# Side-chain swaps in a minibinder against a SurA N-terminal domain-containing protein

The binder covers a mostly helical surface of its target, a SurA N-terminal domain-containing protein from Actinomycetota. Nonpolar patches there are interspersed with serines and glutamates, and the 63-residue binder lays two helices across them. All structures and binding outcomes here are computed, not measured.

Target sequence: MSAVAVVGALAGCSAKPGVAATVNGQEISTQEVATTISDFEPLSGDIAASAVLNELVLEPIYLKVAEKYDVAVSVDDAKSAIASAFEGQTTIPDSAGTIAIARFELTANKISESTDASAIAEEIAAELKAASISVNPRFGTFDPETASVTSVVTSPTTPAWQFATATPTATATPTQ

Starting binder: NRISEFLEANAFLFFILYILLYKFMRKKRKRNDDDDDDDVYAEVRRKLYKFFMFNYKIYIKLQ

Co-folded model of the target and the binder:
Amino acid sequence: MSAVAVVGALAGCSAKPGVAATVNGQEISTQEVATTISDFEPLSGDIAASAVLNELVLEPIYLKVAEKYDVAVSVDDAKSAIASAFEGQTTIPDSAGTIAIARFELTANKISESTDASAIAEEIAAELKAASISVNPRFGTFDPETASVTSVVTSPTTPAWQFATATPTATATPTQ
Amino acid sequence: NRISEFLEANAFLFFILYILLYKFMRKKRKRNDDDDDDDVYAEVRRKLYKFFMFNYKIYIKLQ
Repeated sequence: MSAVAVVGALAGCSAKPGVAATVNGQEISTQEVATTISDFEPLSGDIAASAVLNELVLEPIYLKVAEKYDVAVSVDDAKSAIASAFEGQTTIPDSAGTIAIARFELTANKISESTDASAIAEEIAAELKAASISVNPRFGTFDPETASVTSVVTSPTTPAWQFATATPTATATPTQ
Repeated sequence: NRISEFLEANAFLFFILYILLYKFMRKKRKRNDDDDDDDVYAEVRRKLYKFFMFNYKIYIKLQ
């Protein structure tokens, strides 16, 4: 019996080079996160990698339930929405991460308008509780209470005198 | 203060949905000869409120 031999996988270490997160064994690459940030820059300005990654983690879970209830937005519809959102730009992005975010956003909106919204919400919560999610610490930590990736730098509660020294080891730990 | 924490954690989500919905609905109304941006904005706000309540329900279920 090799149950002990699987310790590496059970440790849940997600610090593989080039991997930003895994969701039920599916890997989200750091390249995908970076490309998505660049794609959305004309619309949103500079955005945190943790925010992008949060949506990329949630997308497969929301889509799984949405497809069961026939309220999932198609890839083609997501591409059409991207074309509309980027109208007037010199480039219309078509990266997998950008499509996934648009698809997630539109699907979640469609769910919220469905007569099945309450049942779908309960199933999504159950899927999130059951999911095997790991996040590369470089992007933040996965918070199971919010089912979200949070950045380690999220609050301006750091004392002002610590900014004067410009030390990252200042006692920002009193936050949270 | 759960609401404040939820909004901060999901600011990108709400902003991008706003852009997608507004641009889509603005384009739809131009095709129908309707230039009233206030009506588009009001409808997008209603959709965002429903969207917020739905995602907040999931957040609460996870607690």

Each trial alters the incumbent, the best binder so far, and is compared with it. Swaps are always in the binder, and the partners they contact belong to the target.

## Trial 1: p.Leu17Lys

Problem: Does p.Leu17Lys do anything to predicted binding?

Solution: Yes, it weakens it. Leu17, in the first helix, rests against target Glu105 and Asn109 and makes a backbone hydrogen bond to Glu105. Lysine might pair with that glutamate, but no reliable bound arrangement emerges, suggesting that nonpolar packing matters more here. Leucine stays.

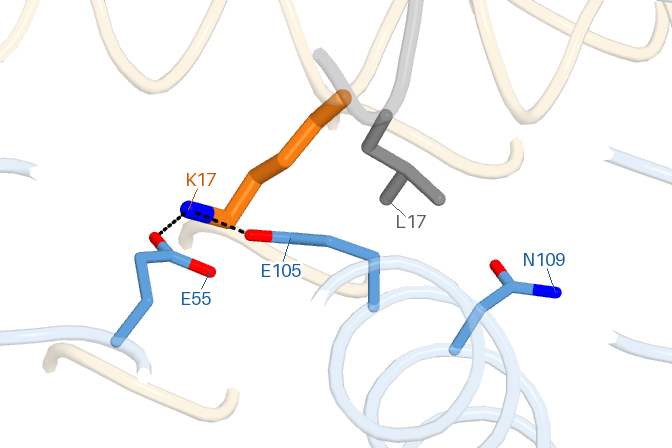
Binder p.Leu17Lys near target Glu55, Glu105 and Asn109, with the old side chain gray, the new one orange and target residues blue. In every panel, a dashed line is a polar contact in that particular model; the discussion ignores those that don't recur across predictions.

## Trial 2: p.Lys27Tyr

Problem: Could p.Lys27Tyr give the binder a tighter hold?

Solution: No, the predicted hold stays similar. Lysine and tyrosine both merely graze target Ser84 from the first helix, so the ring seems to find little to cover. Elsewhere, binder Lys57 leaves Ala121. The incumbent stands.

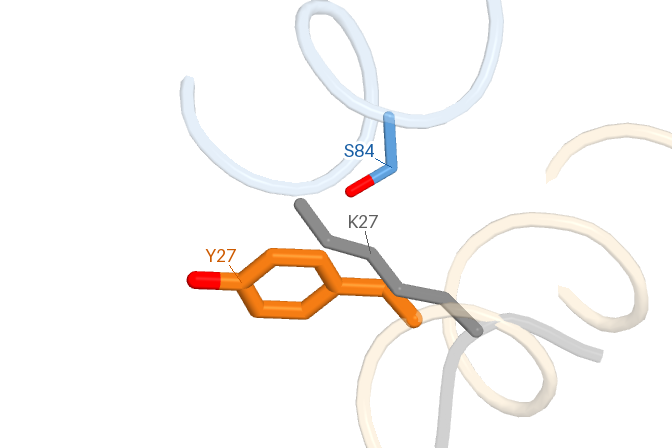
Binder p.Lys27Tyr beside target Ser84.

## Trial 3: p.Ile19Ala and p.Asn55Ile

Problem: I need a binder at least as good as the incumbent. Does p.Ile19Ala with p.Asn55Ile clear that bar?

Solution: Yes, it is predicted to match it. Alanine hardly reaches target Leu43 and Ala85, which Ile19 covers. In the second helix, Ile55 trades asparagine's hydrogen bond to Tyr62 for nonpolar contact, while binder Leu21 loses Asn109. The swaps may be harmless or may offset each other. Neither is kept.

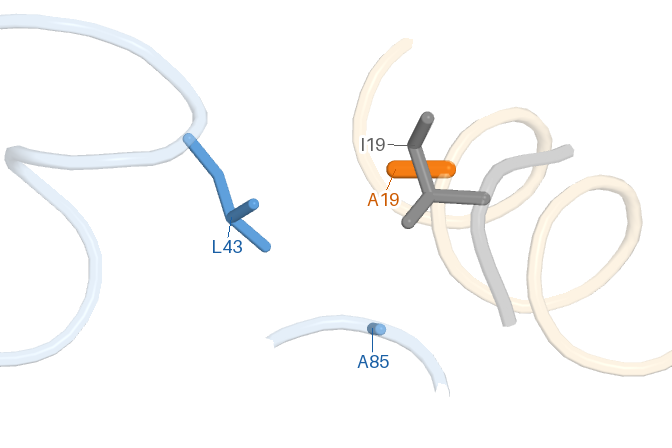
Binder p.Ile19Ala with target Leu43 and Ala85.

## Trial 4: p.Phe51Ile and p.Gln63Arg

Problem: Do p.Phe51Ile and p.Gln63Arg together affect predicted binding?

Solution: Yes, they weaken it. Phe51 in the second helix lies against target Ala108 and Asn109, and the terminal Gln63 hydrogen-bonds to the Glu145 backbone. The variant has no dependable placement. Losing the broad ring or adding charge could be responsible, and both swaps are dropped.

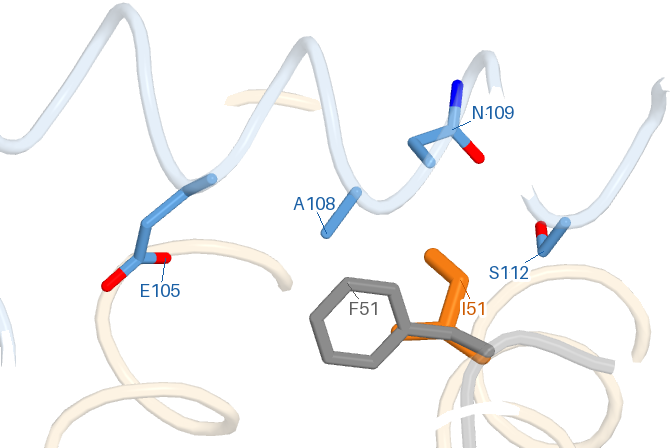
Binder p.Phe51Ile near target Glu105, Ala108, Asn109 and Ser112.

## Trial 5: p.Phe15Asp

Problem: Could p.Phe15Asp tighten the hold?

Solution: No, the modelled hold is much the same. Phe15 in the first helix covers target Leu43 and Ser44, whereas the short, charged aspartate makes no lasting contact. Binder Lys57 also leaves Ala121. The ring appears dispensable, but the incumbent remains.

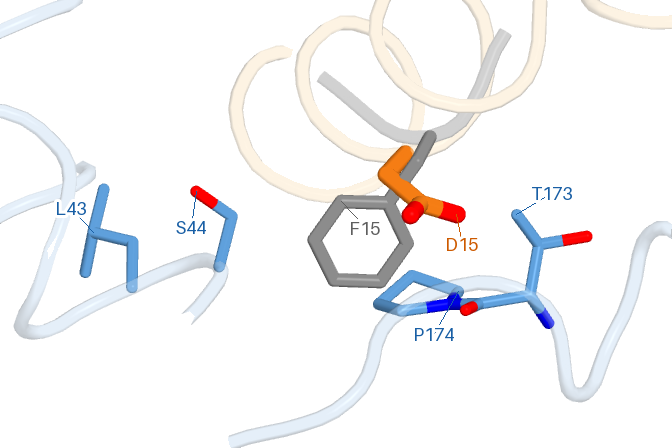
Binder p.Phe15Asp near target Leu43, Ser44, Thr173 and Pro174.

## Trial 6: p.Lys27Leu

Problem: Is the p.Lys27Leu variant at least as good as the incumbent?

Solution: Yes, the prediction puts them level. Leucine settles against target Ser84 and Glu87, where lysine only skims Ser84. Covering this polar rim apparently earns little, and Lys27 stays.

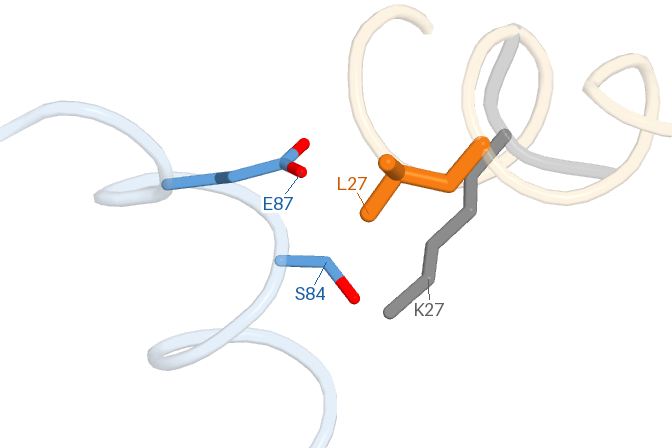
Binder p.Lys27Leu with target Ser84 and Glu87.

## Trial 7: p.Phe15Lys and p.Lys57Glu

Problem: Do p.Phe15Lys and p.Lys57Glu change predicted binding?

Solution: Yes, they strengthen it. Lys15 gives up target Leu43 but stays against Ser44 and hydrogen-bonds to its backbone. In the second helix, Glu57 keeps lysine's contact with Ala121 and adds contact and a hydrogen bond with Ser118. Binder Leu20 loses Glu105, and binder Lys61 loses its salt bridge to Glu122. Either new hydrogen bond could outweigh those losses. This variant becomes the incumbent.

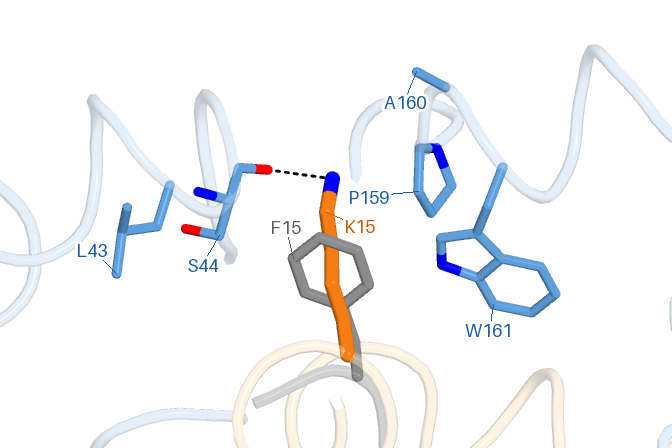
Binder p.Phe15Lys near target Leu43, Ser44, Pro159, Ala160 and Trp161.

## Trial 8: p.Lys15Leu and p.Arg45Ser

Problem: Could p.Lys15Leu with p.Arg45Ser give a firmer grip?

Solution: No, the expected grip is similar. Leucine still touches target Ser44 but cannot make lysine's hydrogen bond, which therefore seems inessential. Position 45, in the second helix, has no steady partner as arginine or serine. Neither swap is adopted.

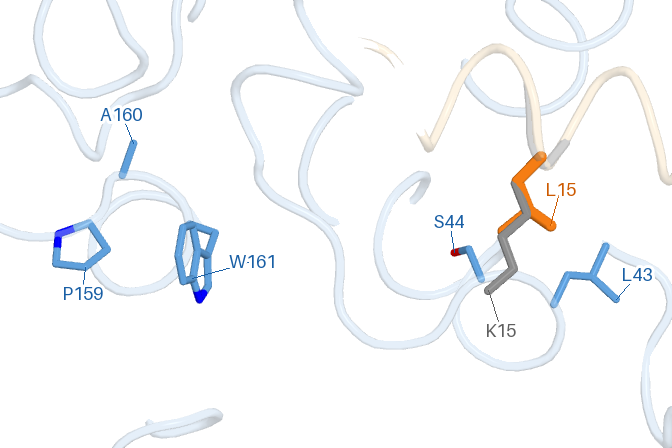
Binder p.Lys15Leu near target Leu43, Ser44 and Trp161.

## Trial 9: p.Leu7Phe

Problem: I need to at least equal the incumbent. Does p.Leu7Phe manage that?

Solution: Yes, it is a predicted match. Neither side chain engages the target consistently from this early part of the first helix. The binder shifts and its Phe12 loses target Phe40, at no evident cost. Leu7 stays.

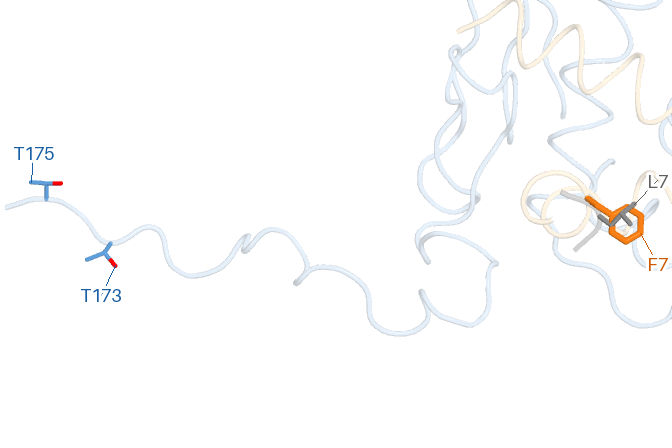
Binder p.Leu7Phe near target Thr173 and Thr175.

## Trial 10: p.Lys15Phe

Problem: Does p.Lys15Phe do anything to predicted binding?

Solution: Not really, it's neutral. The restored ring exchanges the hydrogen bond for packing against target Leu43 alongside Ser44, and binder Leu20 regains Glu105. This variant differs from the start only by Glu57, so that glutamate probably explains the gain in trial 7. The incumbent keeps Lys15.

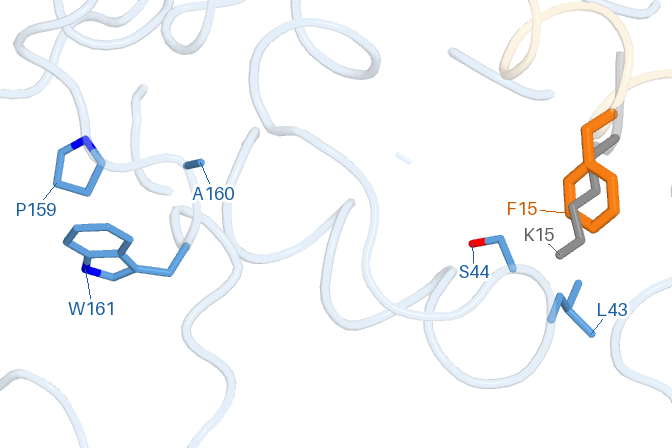
Binder p.Lys15Phe near target Leu43, Ser44 and Trp161.

## Trial 11: p.Leu13Met

Problem: Could p.Leu13Met give the binder a tighter hold?

Solution: Yes, a far tighter predicted hold. In the incumbent's first helix, Leu13 meets target Glu55 and Glu105. Methionine keeps both and reaches Phe104, its long, flexible side chain plausibly fitting better against the ring. Leucine also touches Phe104 in the starting design, so that contact alone does not explain the size of the gain. Met13 joins the incumbent.

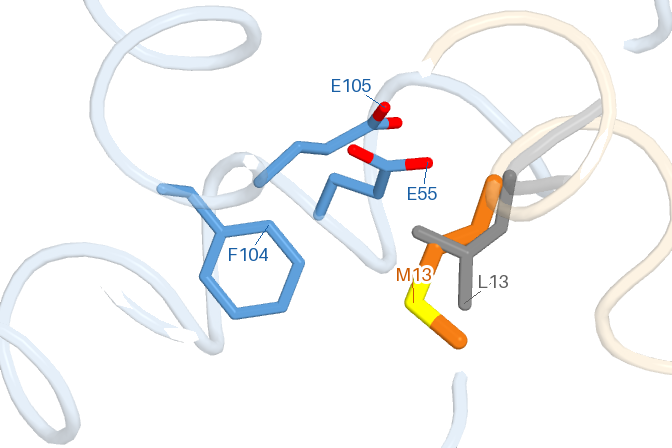
Binder p.Leu13Met with target Glu55, Phe104 and Glu105.

## Trial 12: p.Phe12Tyr and p.Lys27Glu

Problem: Does p.Phe12Tyr with p.Lys27Glu meet the incumbent's standard?

Solution: Yes, it is computed to match it. Phe12, in the first helix, nestles among target Phe40, Ser44, Ile47, Ala51, Val52, Glu55 and Ile101. The more polar tyrosine retains only Ile47 and Ala51, while Glu27 sits near the like-charged Glu87. Nearby contacts rearrange: binder Ile16 gains Ile47, for example, and binder Leu17 loses its hydrogen bond. The contacts do not readily explain the tie. Neither swap is kept.

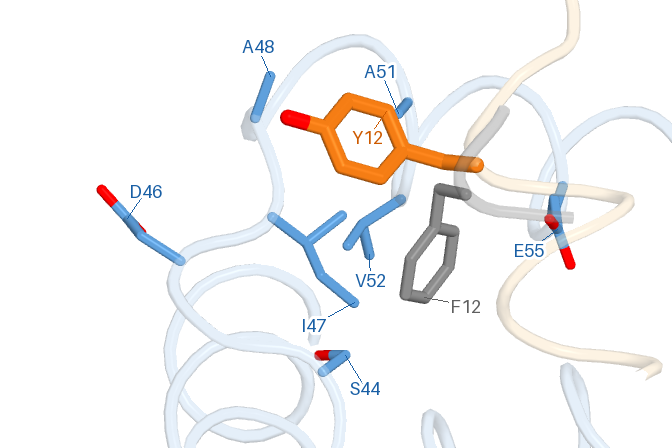
Binder p.Phe12Tyr near target Ser44, Ile47, Ala51, Val52 and Glu55.

## Trial 13: p.Met13Asn and p.Leu17Gly

Problem: Do p.Met13Asn and p.Leu17Gly alter predicted binding?

Solution: Yes, they weaken it greatly. Asn13 makes a backbone hydrogen bond with target Glu55 but abandons Phe104 and Glu105. Gly17 loses Asn109 and the hydrogen bond to Glu105, which it scarcely brushes. Binder Phe12 and Ile19 also shed contacts, despite gains at Leu20 and Lys47. Lost nonpolar bulk is a likely cause, and glycine may loosen the helix, but the swaps cannot be judged separately. Both are discarded.

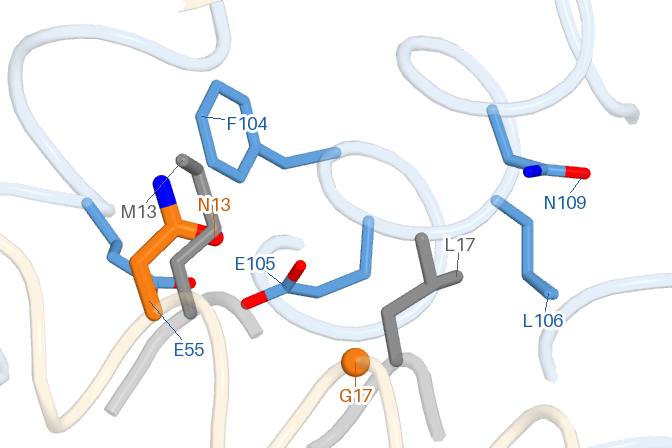
Binder p.Met13Asn and p.Leu17Gly near target Glu55, Phe104, Glu105 and Asn109.

## Trial 14: p.Lys50His

Problem: Could p.Lys50His improve the hold?

Solution: No, the predicted hold stays similar. From the second helix, lysine lightly touches target Ser112 and Glu113, and histidine brushes only Ser112. Such marginal contact probably contributes little. Lys50 remains.

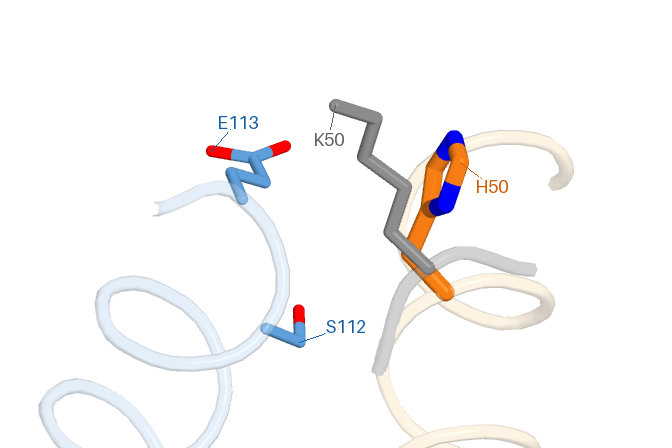
Binder p.Lys50His beside target Ser112 and Glu113.

## Trial 15: p.Asn55Gln

Problem: I need the incumbent's performance or better. Does p.Asn55Gln deliver?

Solution: Yes, and it is predicted to surpass it. Glutamine, longer by a methylene, keeps the hydrogen bond to target Tyr62 and also lies against that residue. Asparagine offers only the bond and the isoleucine of trial 3 only the packing, so having both probably helps. Gln55 enters the incumbent.

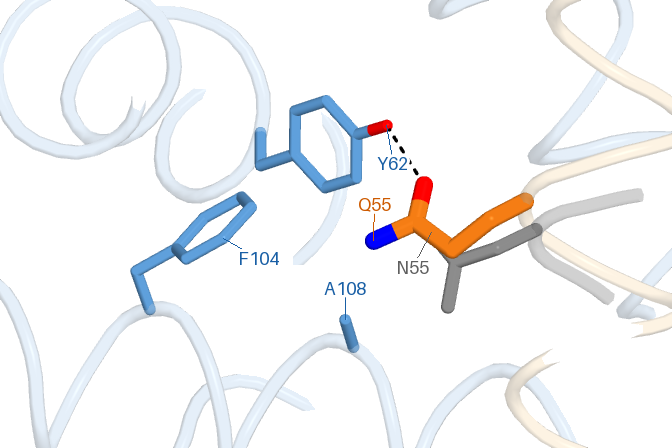
Binder p.Asn55Gln near target Tyr62, Phe104 and Ala108.

## Trial 16: p.Phe12Lys

Problem: Does p.Phe12Lys have any effect on predicted binding?

Solution: Yes, it weakens it. Lysine leaves most of phenylalanine's pocket, touching target Asp46 and Ile47 and hydrogen-bonding to the Asp46 backbone. The binder shifts: its Phe6 and Leu7 meet Phe163, Met13 trades Phe104 and Glu105 for Ile47, and Ile16 loses Glu105. Since tyrosine is tolerated in trial 12, this largely nonpolar site seems to prefer a ring to a charge. Phe12 stays.

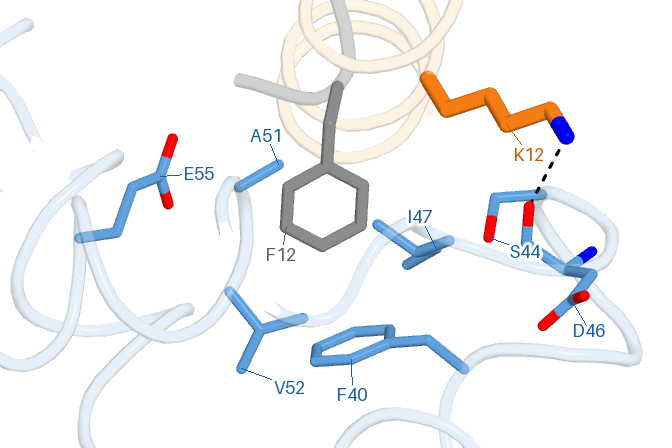
Binder p.Phe12Lys near target Phe40, Asp46, Ile47, Ala51 and Val52.

## Trial 17: p.Arg2Lys

Problem: Could p.Arg2Lys secure a tighter hold?

Solution: No, the modelled hold is similar. The swap preserves positive charge at the start of the first helix, where neither residue makes lasting target contact. Arg2 is retained.

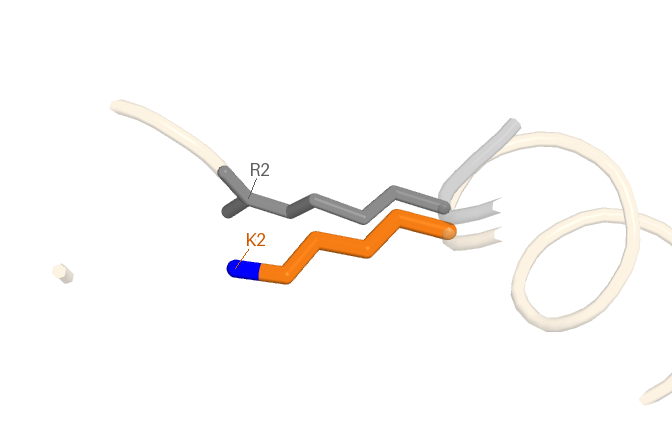
Binder p.Arg2Lys, with no target residue close enough to be drawn.

## The resulting binder

The best design carries p.Leu13Met, p.Phe15Lys, p.Asn55Gln and p.Lys57Glu. It is predicted to bind far better than the start, with a confidently modelled interface.

Final binder: NRISEFLEANAFMFKILYILLYKFMRKKRKRNDDDDDDDVYAEVRRKLYKFFMFQYEIYIKLQ

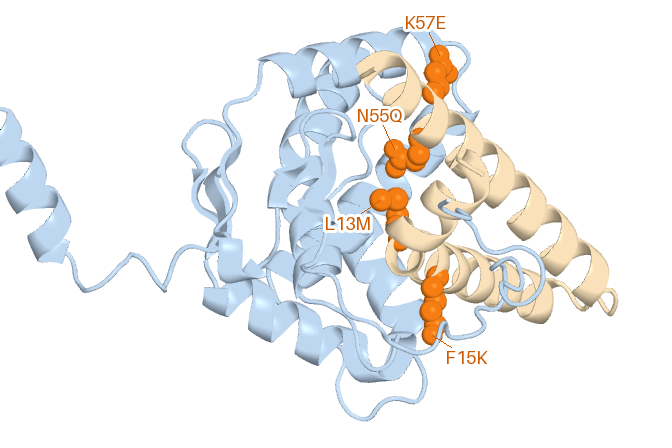
The whole final complex, with the target pale blue, the binder pale orange and side chains that differ from the start as orange spheres.

## What this target wants

On the binder's first helix, the predictions favor nonpolar bulk: an aromatic ring at 12 for the pocket around target Ile47 and Val52, methionine at 13 against Phe104, and leucine at 17 across Glu105 and Asn109.

On the second helix, they favor polar side chains that both pack and hydrogen-bond: glutamine at 55 for target Tyr62 and, probably, glutamate at 57 for Ser118. Binder Ile16, Leu20, Phe54, Ile58 and Leu62 supply further modelled packing, though no trial tests them. Binder positions 15 and 27 accept varied chemistry, and the swaps at 2, 7, 45 and 50 make little difference.

The predictions argue against lysine at 12 or 17, against asparagine at 13 combined with glycine at 17, and against isoleucine at 51 combined with arginine at 63.